# Side-chain choices for a nanobody against an Aquimarina sensory transduction regulator

The target is a sensory transduction regulator from Aquimarina, possibly just one domain of the full protein. The site is a patch of beta strands and an adjoining loop, rich in basic and aromatic side chains.

Target sequence: MKTIILMLCMAFTMPMINAQTSSNSKVTVNYSSDDTGGKGYKVNISISNTDDTYTLKASFPSHKTDEVKKFLNNHLEAKMSKVYGSYAWNYNSKGEEGYKVKLRKGKLSVYLDKEALSIDLLEDLIDAFSDLRDLIKDK

Starting nanobody (VHH): QLQLVESGGGLVQAGGSMRLSCAASRNIVNFILGWHRQAPGKQRELVAKIEGTSTDYADSVKGRFTISRDNTKNTVYLQMNSLKVEDTAVYYCAAVDDEDMDFYWGQGTQVTVSS

Numbering runs sequentially along each chain and follows no antibody scheme. One part of the site spans target S81 to A88, including the loop residue Y84, and the other spans target K100 to S109. All structures and binding effects here are computed predictions, not measurements. Each mutant is built on and compared with the baseline, meaning the best design so far.

## 1. D98K

In the starting nanobody, D98 of CDR3 forms a salt bridge with target R104, and this substitution reverses its charge. Predicted binding of the D98K mutant far surpasses that of the baseline, so it is carried forward.

K98 only grazes target R104 and K107, and the contacts do not explain the gain. One possibility is that lysine eases repulsion within a very acidic loop, where the binder also carries D97, E99, D100 and D102.

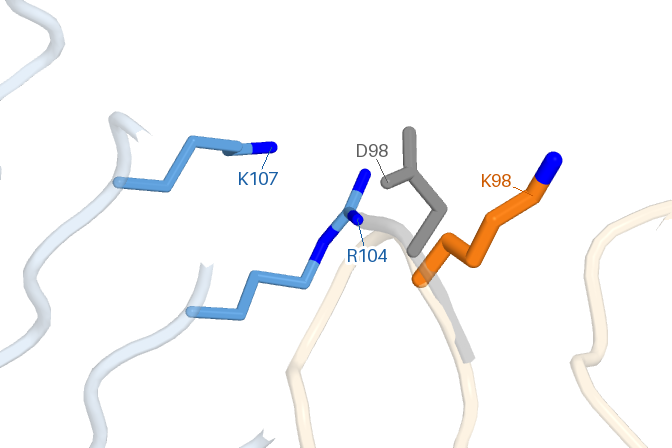
D98K near target R104 and K107, with the old side chain in gray, the new one in orange and target residues in blue. In every panel, a dashed line is a polar contact in that particular model; only those that persist from model to model count as bonds in the text.

## 2. V96A

V96 in CDR3 rests against target V83 and Y84, and alanine trims away two methyl groups. Engineered into the baseline, V96A is predicted to loosen binding greatly and is set aside.

The mutant has no reliable bound model to inspect. With the surrounding loop as it stands, valine's bulk may be needed to seat the nanobody against the target.

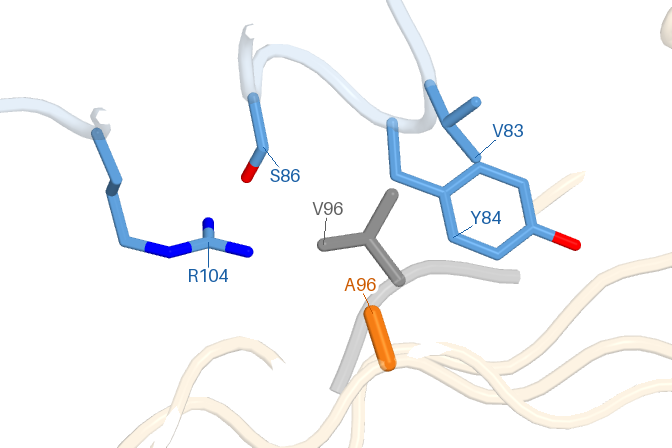
V96A with target V83, Y84, S86 and R104.

## 3. D102E

D102 in CDR3 pairs with target K102, and glutamate keeps the charge while adding a methylene. The D102E mutant is expected to bind less tightly than the baseline, so aspartate stays.

E102 makes salt bridges to both K100 and K102 of the target, which looks attractive on paper. The cost of ordering a longer, more flexible side chain may outweigh the added pairing.

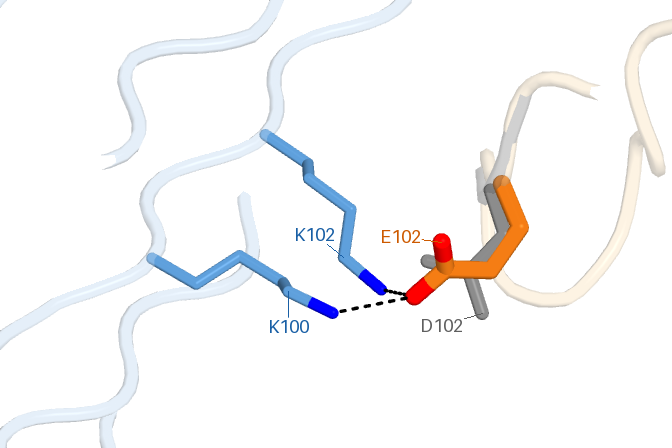
D102E with target K100 and K102.

## 4. A94L

A94, at the base of CDR3, lies against target Y84 and also forms a backbone hydrogen bond with it. Modeling suggests that A94L weakens binding severely relative to the baseline, and alanine is retained.

No convincing complex emerges. Leucine offers more hydrophobic surface, but that helps only where there is room, and here it probably takes space the tyrosine needs.

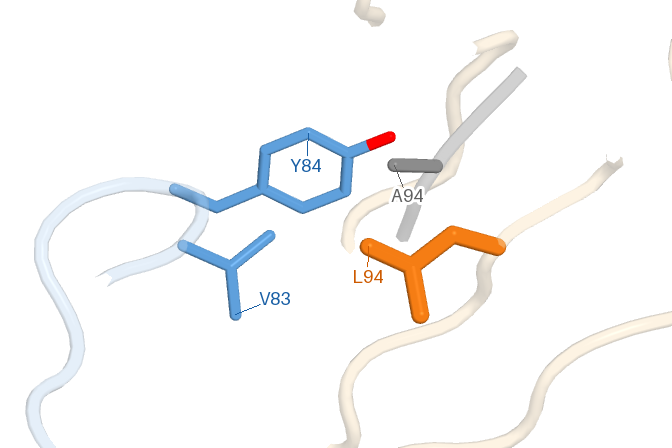
A94L beside target V83 and Y84.

## 5. M101F

M101 in CDR3 stretches across target K102, L103, R104, K107, L108 and S109. With phenylalanine in its place, computed binding trails that of the baseline, so methionine stays.

F101 still reaches target K102, L103, R104 and K107 but loses L108 and S109. A rigid ring probably follows this strand surface less well than a flexible, unbranched chain.

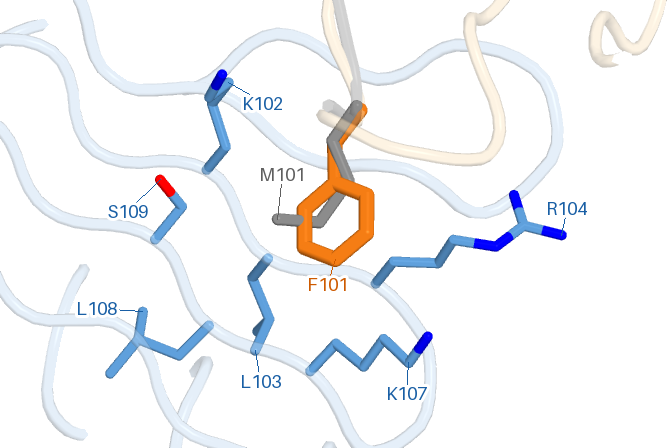
M101F with target K102, L103, R104, K107, L108 and S109.

## 6. K98W

K98 in CDR3 has only glancing contact with target R104 and K107, and tryptophan replaces it with a large aromatic group. Built into the baseline, K98W sharply loosens predicted binding and is dropped.

Tryptophan can stack against arginine or lysine, but there is no trustworthy pose to show that here. The loss of positive charge, the added bulk or both may unsettle the loop.

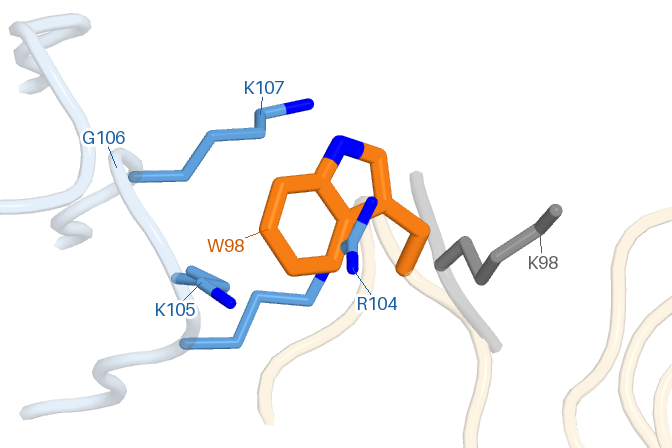
K98W laid onto the earlier design's pose, with target R104, K105, G106 and K107.

## 7. M101D

This substitution puts a short acid in place of CDR3's M101, which covers target K102 to R104 and K107 to S109. The mutant is predicted to bind far less tightly than the baseline, which keeps M101.

Its placement on the target is uncertain. Although this patch is basic, lysine and arginine have long hydrocarbon stems, and methionine probably exploits them. Aspartate would give up that packing and be costly to strip of water.

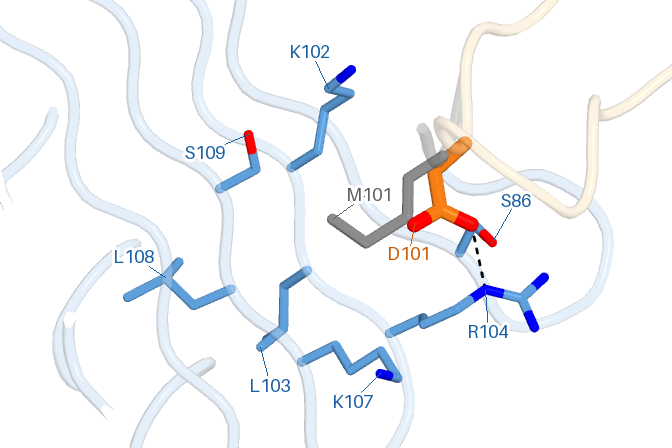
M101D with target S86, K102, L103, R104, K107, L108 and S109.

## 8. G34E

G34 in CDR1 makes a backbone hydrogen bond with target Y84, and glutamate adds a charged side chain where there was none. The calculations suggest that G34E binds much more weakly than the baseline, so glycine stays.

No dependable binding geometry is found. A reasonable inference is that the absence of a side chain is what lets the tyrosine approach the binder's backbone.

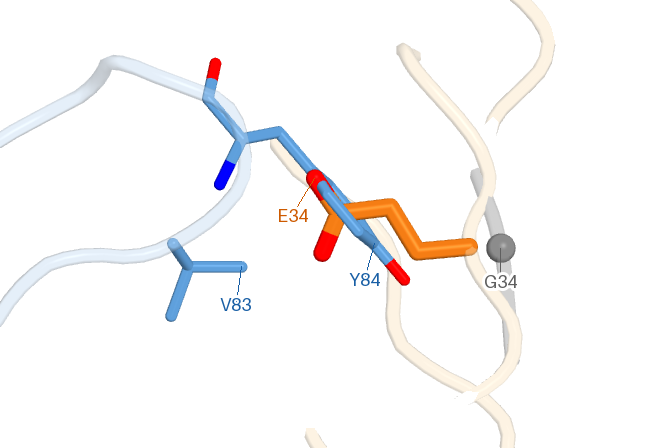
G34E overlaid on the earlier design's pose, with target V83 and Y84.

## 9. K98E

Here K98 in CDR3, which brushes target R104 and K107, becomes an acid with more reach than the original aspartate. Predicted binding of K98E falls far behind that of the baseline, and lysine is kept.

E98 both lies against target R104 and forms a salt bridge with it, so the contacts do not account for the loss. Both acids make that bridge and both fare much worse than lysine, which would fit an effect on the loop's own charge balance.

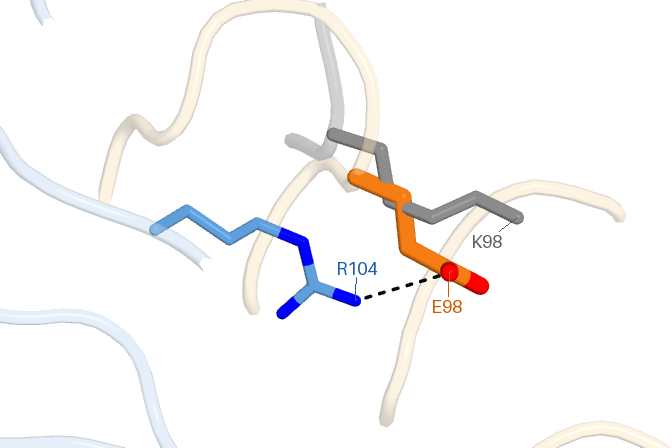
K98E beside target R104.

## 10. F103L

F103 in CDR3 covers target S81, K82, V83, S86, Y87 and A88, on the strands flanking Y84. Introduced into the baseline, F103L loosens modeled binding and is not adopted.

L103 reaches only target V83. Elsewhere, binder A94 loses its backbone hydrogen bond to target Y84, and binder W105 loses contact with target V83. The broad ring therefore seems both to cover the strands and to position neighboring parts of the interface.

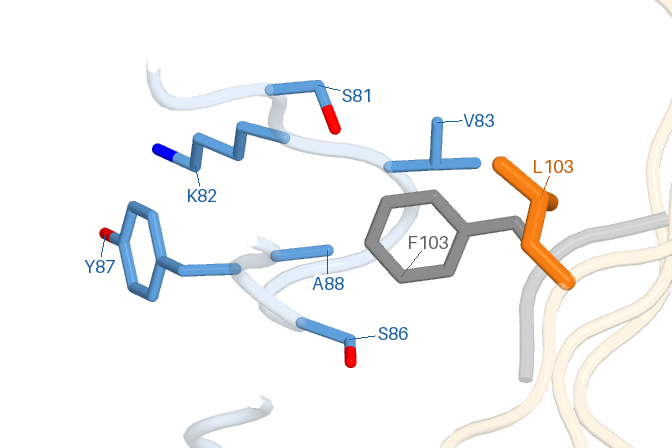
F103L with target S81, K82, V83, S86, Y87 and A88.

## 11. I32E

I32 in CDR1 leans on target Y84, and glutamate swaps its hydrophobic side chain for a charged one. The I32E mutant is expected to bind about as tightly as the baseline, which remains unchanged.

E32 keeps the tyrosine contact and adds a salt bridge to target R104. Its methylenes may stand in for isoleucine, while the bridge roughly repays the cost of desolvating the charge.

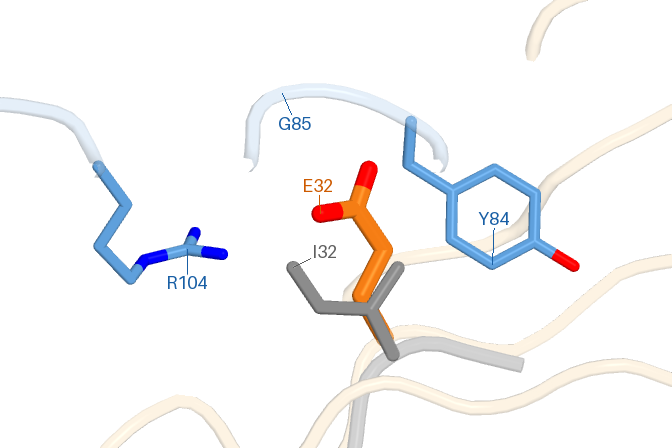
I32E with target Y84, G85 and R104.

## 12. A95V

A95 in CDR3 makes only marginal contact with target Y84, and valine adds a branched side chain. The modeled complex suggests that A95V tightens binding, so it joins D98K in the baseline.

V95 still only skims the tyrosine, and the binder's framework residue L46 no longer rests on it, so direct contacts offer no explanation. Valine favors extended backbone conformations and might help shape the base of CDR3.

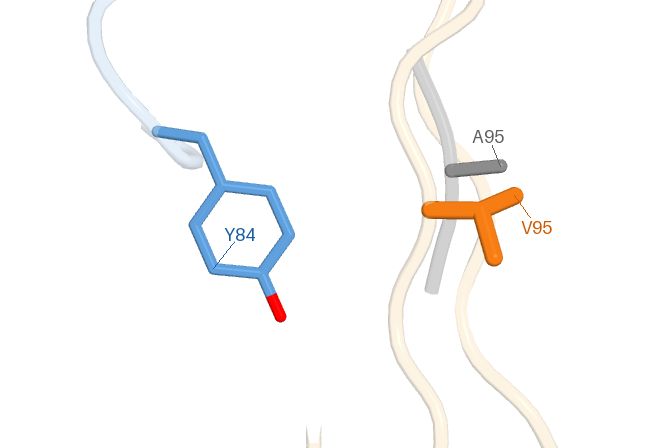
A95V near target Y84.

## 13. E99D

E99 in CDR3 makes a backbone hydrogen bond with target K107, and aspartate shortens the side chain without changing its charge. Computed binding of E99D resembles that of the baseline, so E99 stays.

D99 has no persistent contact with the target. That suggests the hydrogen bond contributes little, and that either acid suits this position.

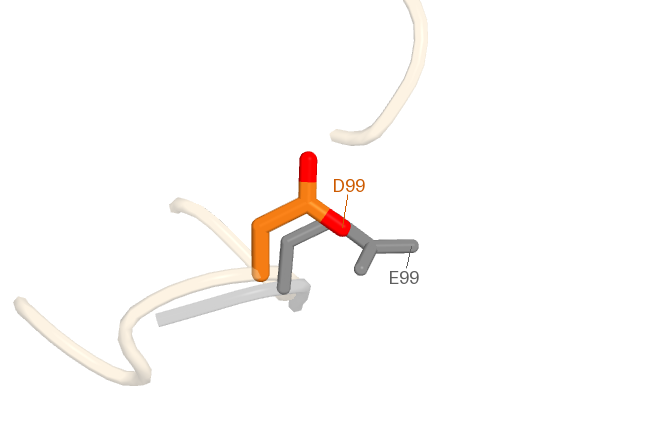
E99D, with no target residue close enough to be drawn.

## 14. G34P

Proline now replaces G34, the CDR1 residue with a backbone hydrogen bond to target Y84. Placed in the baseline, G34P is predicted to weaken binding drastically and is discarded.

The complex cannot be modeled with confidence. Proline lacks an amide hydrogen, restricts the backbone and adds bulk. Since glutamate also fares badly, the simplest reading is that this spot needs glycine's small size or backbone freedom.

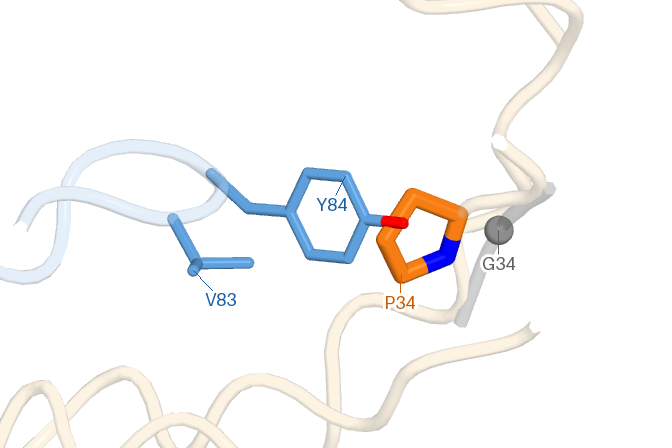
G34P superimposed on the earlier design's pose, with target V83 and Y84.

## 15. V96A

In the current baseline, V96 of CDR3 sits next to V95 and contacts target V83, Y84 and S86. With alanine at 96, the mutant is predicted to bind more tightly than the baseline, and the substitution is kept.

A96 touches only target Y84, so added contact is not the explanation. The same substitution is very damaging in mutant 2, and the two backgrounds differ only by A95V. Perhaps the loop needs one valine here to hold its shape and settles best with it at 95.

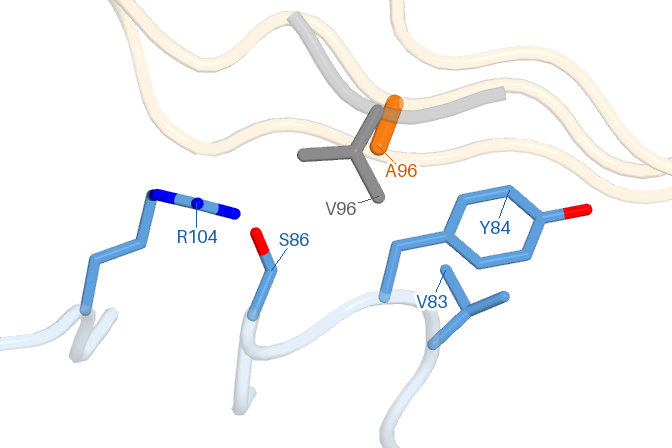
V96A alongside target V83, Y84, S86 and R104.

## The final design and what this target wants

The best design in the series carries D98K, A95V and V96A. Its predicted binding is far better than that of the starting nanobody, and its interface is modeled with confidence.

Final sequence: QLQLVESGGGLVQAGGSMRLSCAASRNIVNFILGWHRQAPGKQRELVAKIEGTSTDYADSVKGRFTISRDNTKNTVYLQMNSLKVEDTAVYYCAVADKEDMDFYWGQGTQVTVSS

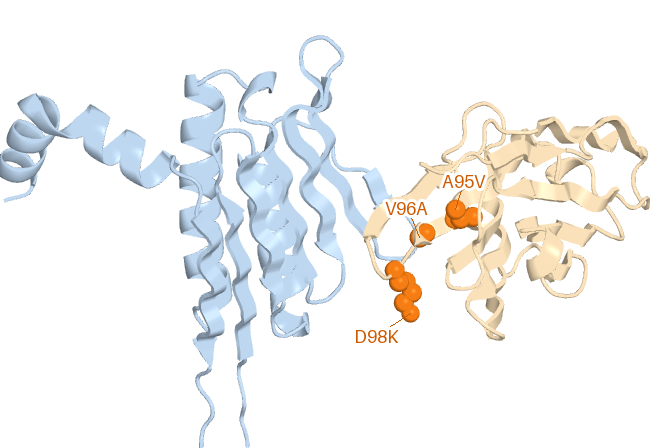
The whole final complex, with the target in pale blue, the binder in pale orange and side chains that differ from the start as orange spheres.

The predictions favor a snug pocket for target Y84, lined by binder I32, G34, H36, K49, A94 and A96, with hydrogen bonds from H36 and the backbone at 34 and 94. They favor keeping glycine at 34 and alanine at 94, while position 32 accepts isoleucine or glutamate. Alanine at 96 is preferred only alongside valine at 95, so treat those positions as a pair.

On the strands, the models prefer an aromatic ring at binder position 103, flexible hydrophobic methionine at 101, and a short acid at 102, which in the final design pairs with target K100 and K102. At binder position 98 they favor lysine, which ends up lying against target R104, over either acid or tryptophan.

The things to avoid, going by these predictions, are crowding the tyrosine pocket, shrinking binder F103, and adding acids simply because the target is basic. None of the substitutions that introduce a salt bridge improves computed binding, and close fit appears to matter more here than matching charges.